Researcher: A methionine flanked by two phenylalanines marks this site on an adhesin from Morganellaceae. The target sequence is: MFKYICALSVLLSGYSFSAVNNNDTGLYRDNNYNVLALAGGYNCGVYSLPKNIENIDDYNNVRIGSAVVEITPYSGDNSVMVNVNLDTGVTVTSPRLPVVNKSSTGTIYAVKNEDLFFMYGATESEGIGIFIQDEREGSEKSLRIAGCKYAKE

The starting design, a 76-residue minibinder, is: SKRKKTPFVIPLDMFKILKSNVDGDMGGMDSLKEALKNISDEDIEEDNGDKPLLLYESDDAKIIKKGDKVLVILYD

Structure prediction before any mutation:
Amino acid sequence: MFKYICALSVLLSGYSFSAVNNNDTGLYRDNNYNVLALAGGYNCGVYSLPKNIENIDDYNNVRIGSAVVEITPYSGDNSVMVNVNLDTGVTVTSPRLPVVNKSSTGTIYAVKNEDLFFMYGATESEGIGIFIQDEREGSEKSLRIAGCKYAKE
Amino acid sequence: SKRKKTPFVIPLDMFKILKSNVDGDMGGMDSLKEALKNISDEDIEEDNGDKPLLLYESDDAKIIKKGDKVLVILYD
Repeated sequence: MFKYICALSVLLSGYSFSAVNNNDTGLYRDNNYNVLALAGGYNCGVYSLPKNIENIDDYNNVRIGSAVVEITPYSGDNSVMVNVNLDTGVTVTSPRLPVVNKSSTGTIYAVKNEDLFFMYGATESEGIGIFIQDEREGSEKSLRIAGCKYAKE
Repeated sequence: SKRKKTPFVIPLDMFKILKSNVDGDMGGMDSLKEALKNISDEDIEEDNGDKPLLLYESDDAKIIKKGDKVLVILYD
């Protein structure tokens, strides 16, 4: 409750606290006050996730590399395409990602099917976060991408 | 035969965004729907400090909160 009241108060007092001042995350609010990320390029970290993790205490947020992420909106709907260029030279391109949900704290896009799990979120707490898993039989490939900063030319 | 395991960690506010769409189209994350329906808002808002809180466990999913992070494990 206090969180929402505080956010409304800040907006009425001229955005001194607002997500508009978080330009390095690339977040903005649309006309319905939902949080989204600007289209374009981002410089991000790539992080490991142990395959056999069963306890969040075993989660070690170890950066294993970097990536350039490009977010491209589709004309005429709410979907996006996400291109991930890893510092290894590997490129991962999403299919069209529909919106799962939009809200005042963030927006999530995802596809999960028998070949691929690709989830992209833009949230107030972390900016851009991406999770990718190759779901094809026999694959053990997954990526977590976070710590993204908007790359203004 | 081993079940496929999909662990991921997301911020708590992202988890809340997923939960708020539990009755809608989840982009193919249908196994997460049942877990989300069975997690109370009280447990999500509970301040456990740095201690893990098990939010849900079944044959199909395990969800653990710690601070402002949520570990989701989906079993396929």

How do they fit together?

Modeller: Every structure and binding outcome here comes from computation, with nothing measured. The binder's first strand crosses that trio, the target's Phe117, Met119 and Phe131. Its helix lies against target Ile108 and Asn101, a loop passes target Lys112, and its later strands meet the target's Ile53 to Asp57 stretch. Each variant is compared with the best design so far.

Researcher: Is changing isoleucine 17 to glutamine in the helix, with glycine 27 to valine in the loop, harmful or helpful?

Modeller: Harmful, by prediction. Ile17 rests against target Asn101, Gly106 and Ile108, whereas glutamine lies against Ser103. Val27 loses the glycine's backbone hydrogen bond with target Lys112. Either loss could be responsible.

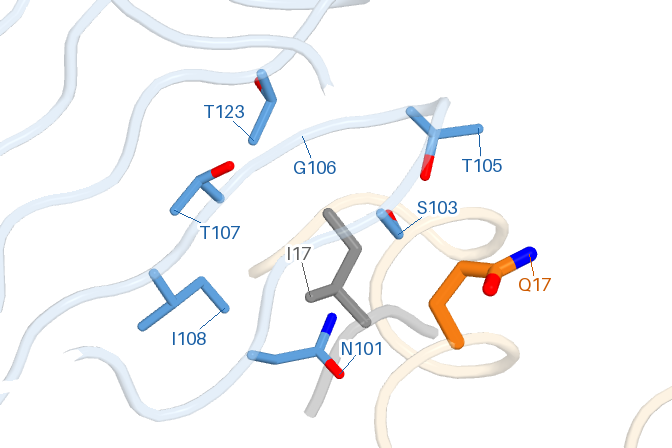
Isoleucine 17 to glutamine near target Asn101, Ser103 and Ile108, with the old side chain gray, the new one orange and target residues blue. In every panel, a dashed line is a polar contact in that particular model; only those that persist from model to model count as bonds in the text.

Researcher: Is lysine 4 to tyrosine, in the first strand, deleterious to binding?

Modeller: No, it is predicted to be neutral, and is not kept. Lys4 hydrogen-bonds to the backbone of target Glu135, while tyrosine only grazes Glu114 and Glu135. That bond seems dispensable.

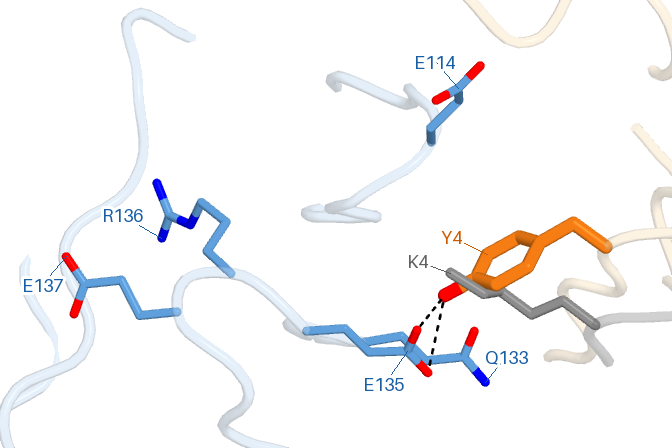
Lysine 4 to tyrosine near target Glu114 and Glu135.

Researcher: Does glycine 28 to tyrosine, in the loop, improve affinity?

Modeller: No, predicted affinity drops sharply. Glycine hardly reaches the target, and tyrosine adds contact with its Lys112 and Phe117, so the contacts don't explain the drop. Perhaps the loop needs a backbone shape that glycine adopts more easily.

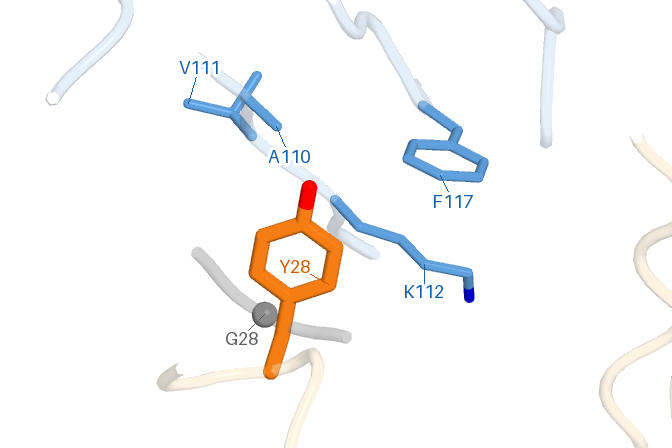
Glycine 28 to tyrosine near target Lys112 and Phe117.

Researcher: Is aspartate 13 to leucine in the helix, with lysine 66 to isoleucine in the third strand, harmful or helpful?

Modeller: Very harmful, the model suggests. Leu13 touches target Thr105 but cannot make the aspartate's hydrogen bonds to Ser125. Ile66 stays against target Ile56 but gives up a salt bridge to Asp57. Both edits remove polar pairings, and their effects can't be separated.

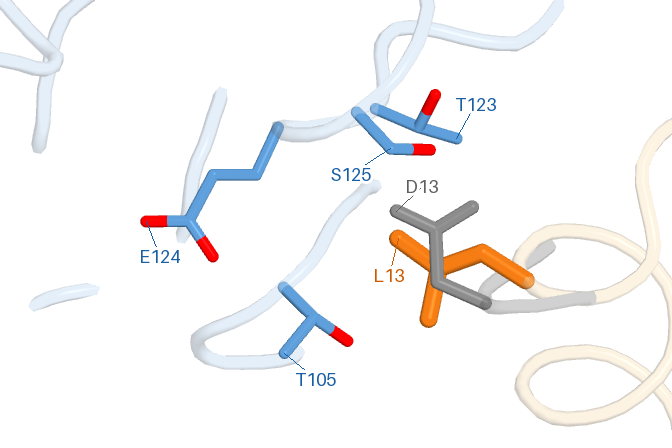
Aspartate 13 to leucine near target Thr105 and Ser125.

Researcher: Is phenylalanine 8 to tryptophan, in the first strand, deleterious?

Modeller: Yes, it is predicted to be. Both rings lie against target Phe117, Met119 and Phe131, so no lost contact accounts for it. The larger ring may simply fit less comfortably.

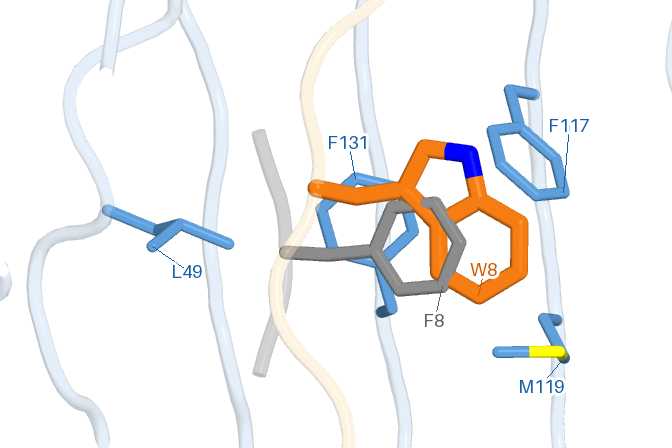
Phenylalanine 8 to tryptophan near target Phe117, Met119 and Phe131.

Researcher: Does affinity improve with methionine 14 to phenylalanine in the helix and lysine 62 to serine in the third strand?

Modeller: No, predicted affinity is steady, and neither edit is kept. Phe14 retains target Ile108 and Thr123, trading Met119 for Gly121 and Gly129. Ser62 loses only a faint touch on target Glu54. Another large hydrophobic side chain seems acceptable at 14.

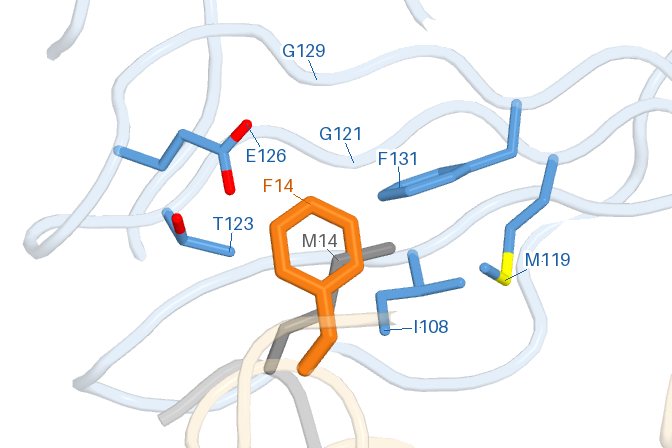
Methionine 14 to phenylalanine near target Ile108, Met119, Gly121 and Thr123.

Researcher: Is leucine 18 to lysine in the helix, with leucine 71 to tryptophan in the fourth strand, harmful or helpful?

Modeller: Severely harmful in the prediction, which finds no reliable binding arrangement. Leu18 normally meets target Ile108, and Leu71 meets Ile53, Asn55 and Ile56. A buried charge or an oversized ring could each be the cause.

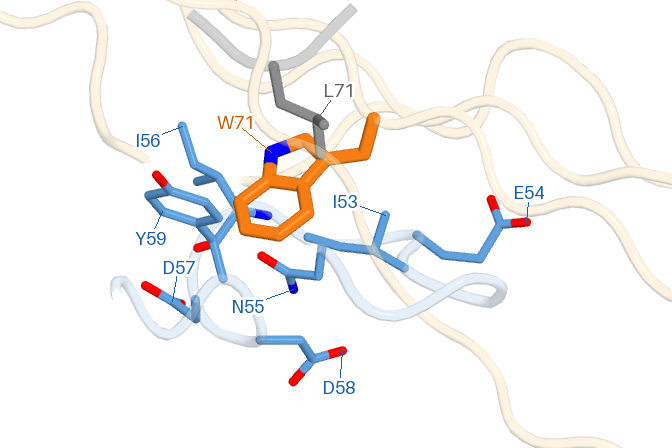
Leucine 71 to tryptophan, overlaid on the earlier design's pose, near target Ile53, Asn55 and Ile56.

Researcher: Is glycine 27 to asparagine, in the loop, deleterious?

Modeller: No, it is predicted to be advantageous, and this becomes the best design so far. Asn27 keeps the backbone bond with target Lys112 and adds hydrogen bonds to the backbone of Pro98, Val99 and Ala110. Its amide can both donate and accept, which probably suits these exposed backbone groups. The valine tried earlier offers no such chemistry.

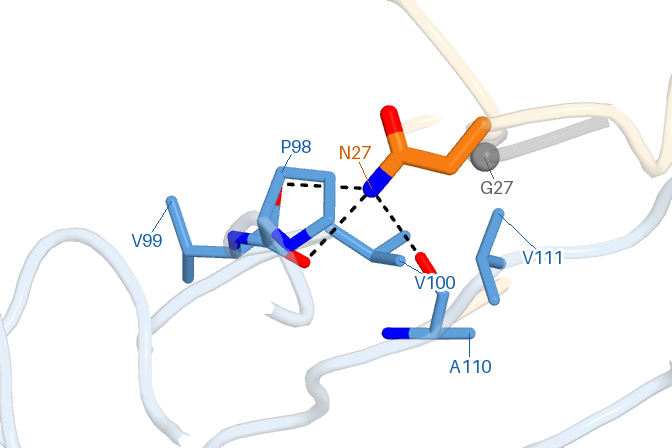
Glycine 27 to asparagine near target Pro98, Val99 and Ala110.

Researcher: Does threonine 6 to alanine in the first strand, with isoleucine 17 to glutamine, improve affinity?

Modeller: No, computed affinity drops. Ala6 loses the threonine's contact with target Phe117 and hydrogen bond to Gln133. Gln17 bonds to target Thr105 but leaves Asn101. Both variants carrying Gln17 fare worse, though neither isolates it.

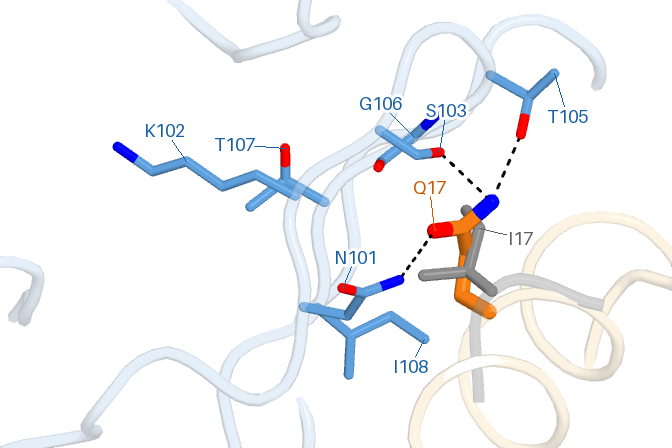
Isoleucine 17 to glutamine near target Asn101, Thr105 and Ile108.

Researcher: Is phenylalanine 8 to leucine, with methionine 29 to glutamine in the loop, harmful or helpful?

Modeller: Very harmful, by prediction, and the binder shifts position. Leu8 keeps target Phe117 but loses Met119 and Phe131. Gln29 loses the methionine's snug contact with target Lys112 and Phe117. Together they seem to leave the hydrophobic patch poorly covered.

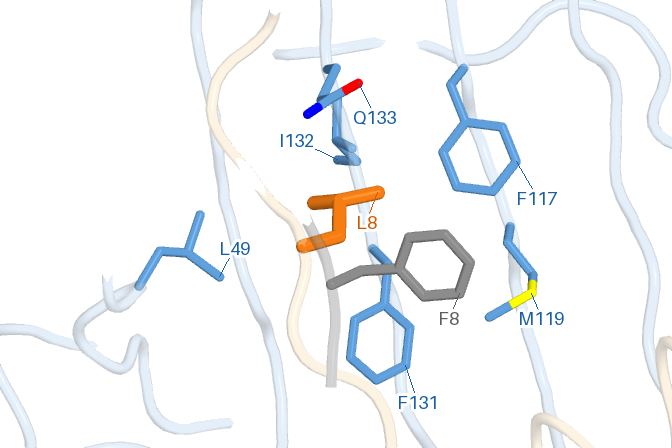
Phenylalanine 8 to leucine near target Phe117, Met119 and Phe131.

Researcher: Is proline 7 to glutamine in the first strand, with lysine 69 to glutamate in the fourth, deleterious?

Modeller: No, the pair is predicted to be advantageous and gives the best design so far. Gln7 stays against target Ile53 and adds hydrogen bonds to Lys51 and Gln133. Glu69 gives up the lysine's salt bridge with target Glu126 and only skims Ile56, Tyr59 and Arg144. That bridge appears unnecessary, but neither edit alone can be credited.

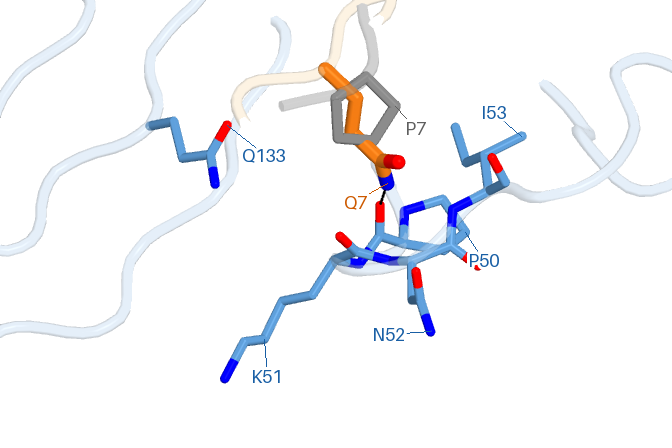
Proline 7 to glutamine near target Lys51, Ile53 and Gln133.

Researcher: Does isoleucine 73 to valine, in the fourth strand, improve affinity?

Modeller: No, modelled affinity holds steady, so isoleucine stays. Both side chains just brush target Ile53, which likely leaves little to lose by shortening.

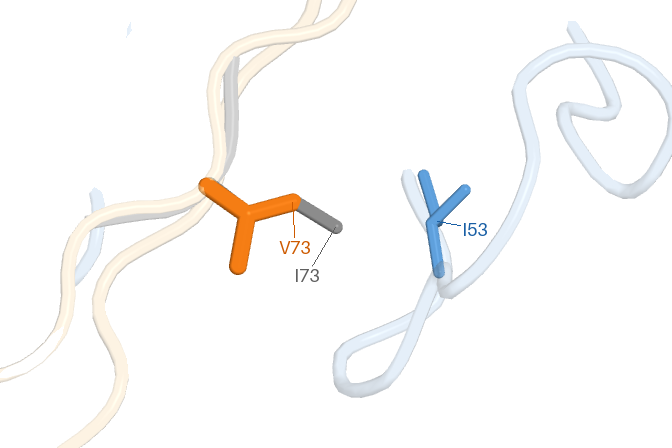
Isoleucine 73 to valine near target Ile53.

Researcher: Is methionine 14 to glutamate harmful or helpful?

Modeller: Harmful, according to the prediction. Met14 now spans target Ile108, Met119, Gly121 and Phe131, and glutamate retains only Ile108. A carboxylate probably pays to shed water on this largely nonpolar surface and gets little in return.

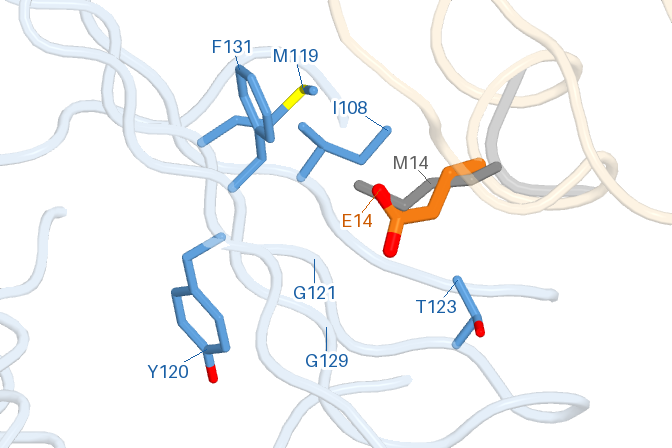
Methionine 14 to glutamate near target Ile108, Met119 and Phe131.

Researcher: Is isoleucine 10 to lysine in the first strand, with methionine 14 to aspartate, deleterious?

Modeller: Yes, severely so in the model, which cannot place the binder with any certainty. Ile10 and Met14 both normally touch target Phe131, and both become charged. That fits the glutamate result, though each edit's share is unknown.

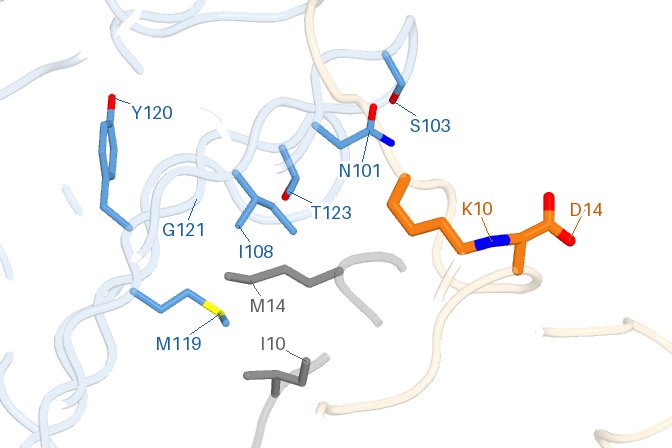
Methionine 14 to aspartate and isoleucine 10 to lysine, overlaid on the earlier design's pose, with target Ile108, Met119 and Thr123.

Researcher: Does affinity improve with lysine 4 to asparagine and, in the loop, aspartate 25 to tryptophan?

Modeller: No, predicted affinity falls steeply. Asn4 loses the salt bridge that lysine now makes with target Glu135. Trp25 presses on target Val100, which aspartate scarcely reaches, while binder Asn21 and Asn27 lose hydrogen bonds to the nearby target backbone. Since tyrosine was tolerated at 4, I suspect the tryptophan, but it isn't isolated.

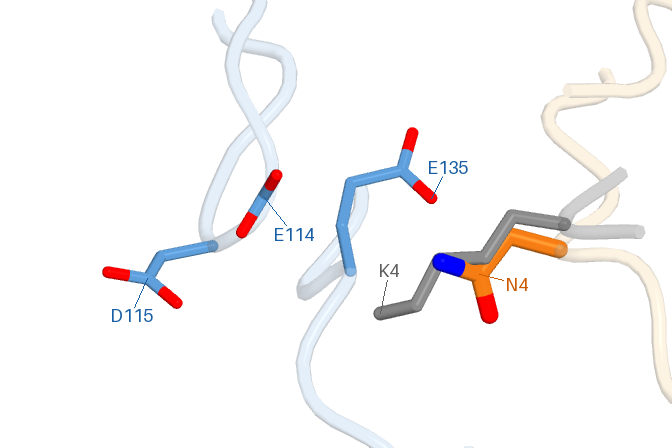
Lysine 4 to asparagine near target Glu114 and Glu135.

Researcher: Is methionine 29 to asparagine harmful or helpful?

Modeller: Very harmful, the prediction says. Asn29 keeps target Lys112 but loses Met119, and binder Asn27 loses its bonds to target Pro98, Val99 and Lys112. Methionine may anchor the whole loop, which would also fit the poor result with Gln29.

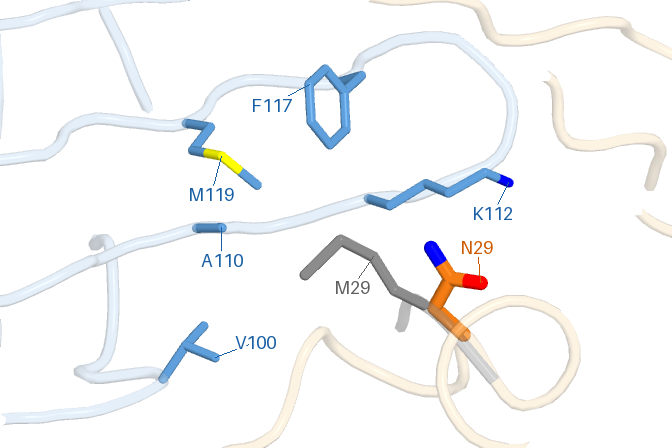
Methionine 29 to asparagine near target Lys112, Phe117 and Met119.

Researcher: Is returning glutamine 7 to proline, with aspartate 13 to glutamine, deleterious?

Modeller: No, it is predicted to be advantageous, making this the best design so far. Pro7 loses the hydrogen bond to target Lys51 but nestles against Leu49, Lys51, Ile53 and Gln133. Gln13 keeps the bond to target Ser125, adds one to its backbone and reaches Thr105. It seems to combine leucine's reach with aspartate's hydrogen bonding, though either edit could supply the gain.

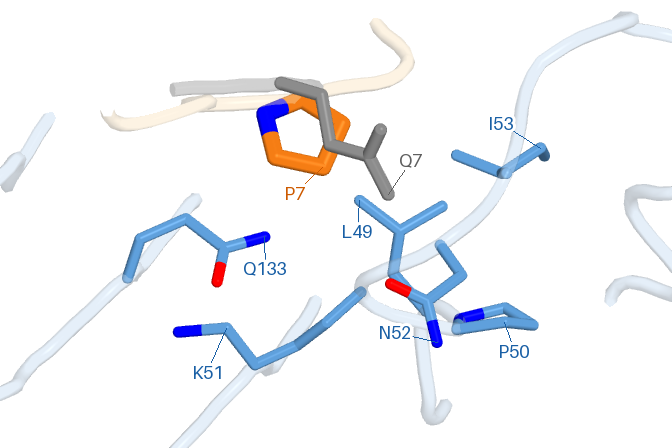
Glutamine 7 to proline near target Leu49, Lys51, Ile53 and Gln133.

Researcher: Does valine 9 to methionine in the first strand, with methionine 14 to glutamine, improve affinity?

Modeller: No, expected affinity drops sharply, and both edits are discarded. Met9 keeps target Tyr59 and adds Ile56, but Gln14 loses Met119, Gly121 and Phe131. Even an uncharged polar group may be unsuitable at 14, although Met9 could contribute to the drop.

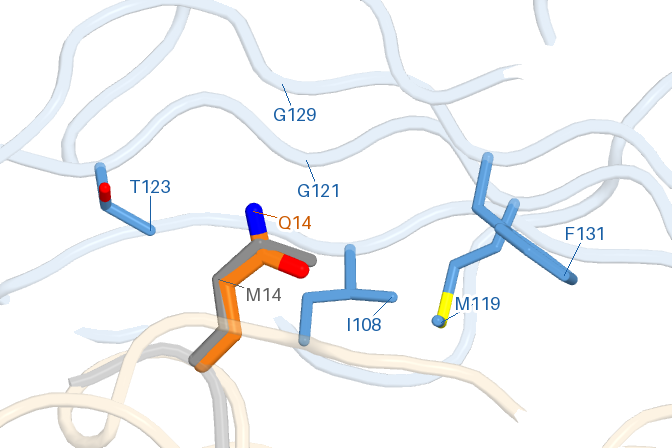
Methionine 14 to glutamine near target Ile108, Met119 and Phe131.

Researcher: Which design is best overall?

Modeller: The one carrying aspartate 13 to glutamine, glycine 27 to asparagine and lysine 69 to glutamate, with Pro7 restored. It is predicted to bind far better than the start, with a confidently modelled interface. Its sequence is: SKRKKTPFVIPLQMFKILKSNVDGDMNGMDSLKEALKNISDEDIEEDNGDKPLLLYESDDAKIIKKGDEVLVILYD

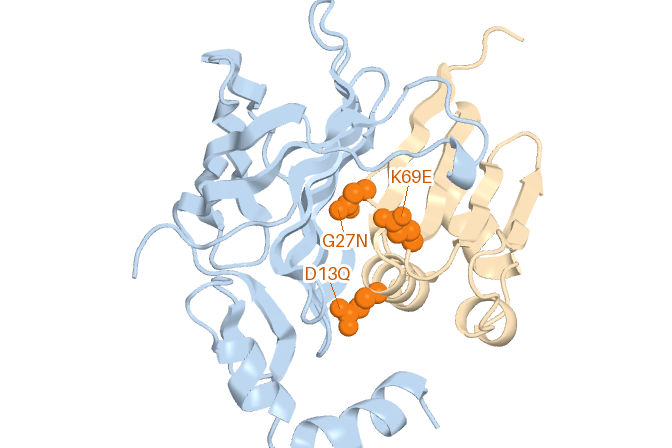
The final complex, with the target pale blue, the binder pale orange and side chains that differ from the start as orange spheres.

Researcher: What does this target want from a binder?

Modeller: The predictions favor hydrophobic cover over the target's Ile108, Phe117, Met119 and Phe131. On the binder, that means phenylalanine at 8, methionine or perhaps phenylalanine at 14, and methionine at 29. Ile10, Ile17 and Leu18 also line this surface, and Leu71 covers target Ile53 and Ile56, though these were only changed in pairs.

Around that core, they favor polar side chains that reach hydrogen-bonding partners. The clearest is binder Asn27 against the backbone of target Pro98, Val99 and Ala110, with less certain support for binder Gln13 at target Ser125. Binder positions 4 and 73 appear more forgiving.

They disfavor charged or polar replacements in the core, especially at 14 and 29, tryptophan at 8, and bulky rings in the loop at 28 and possibly 25, even where those rings add contact.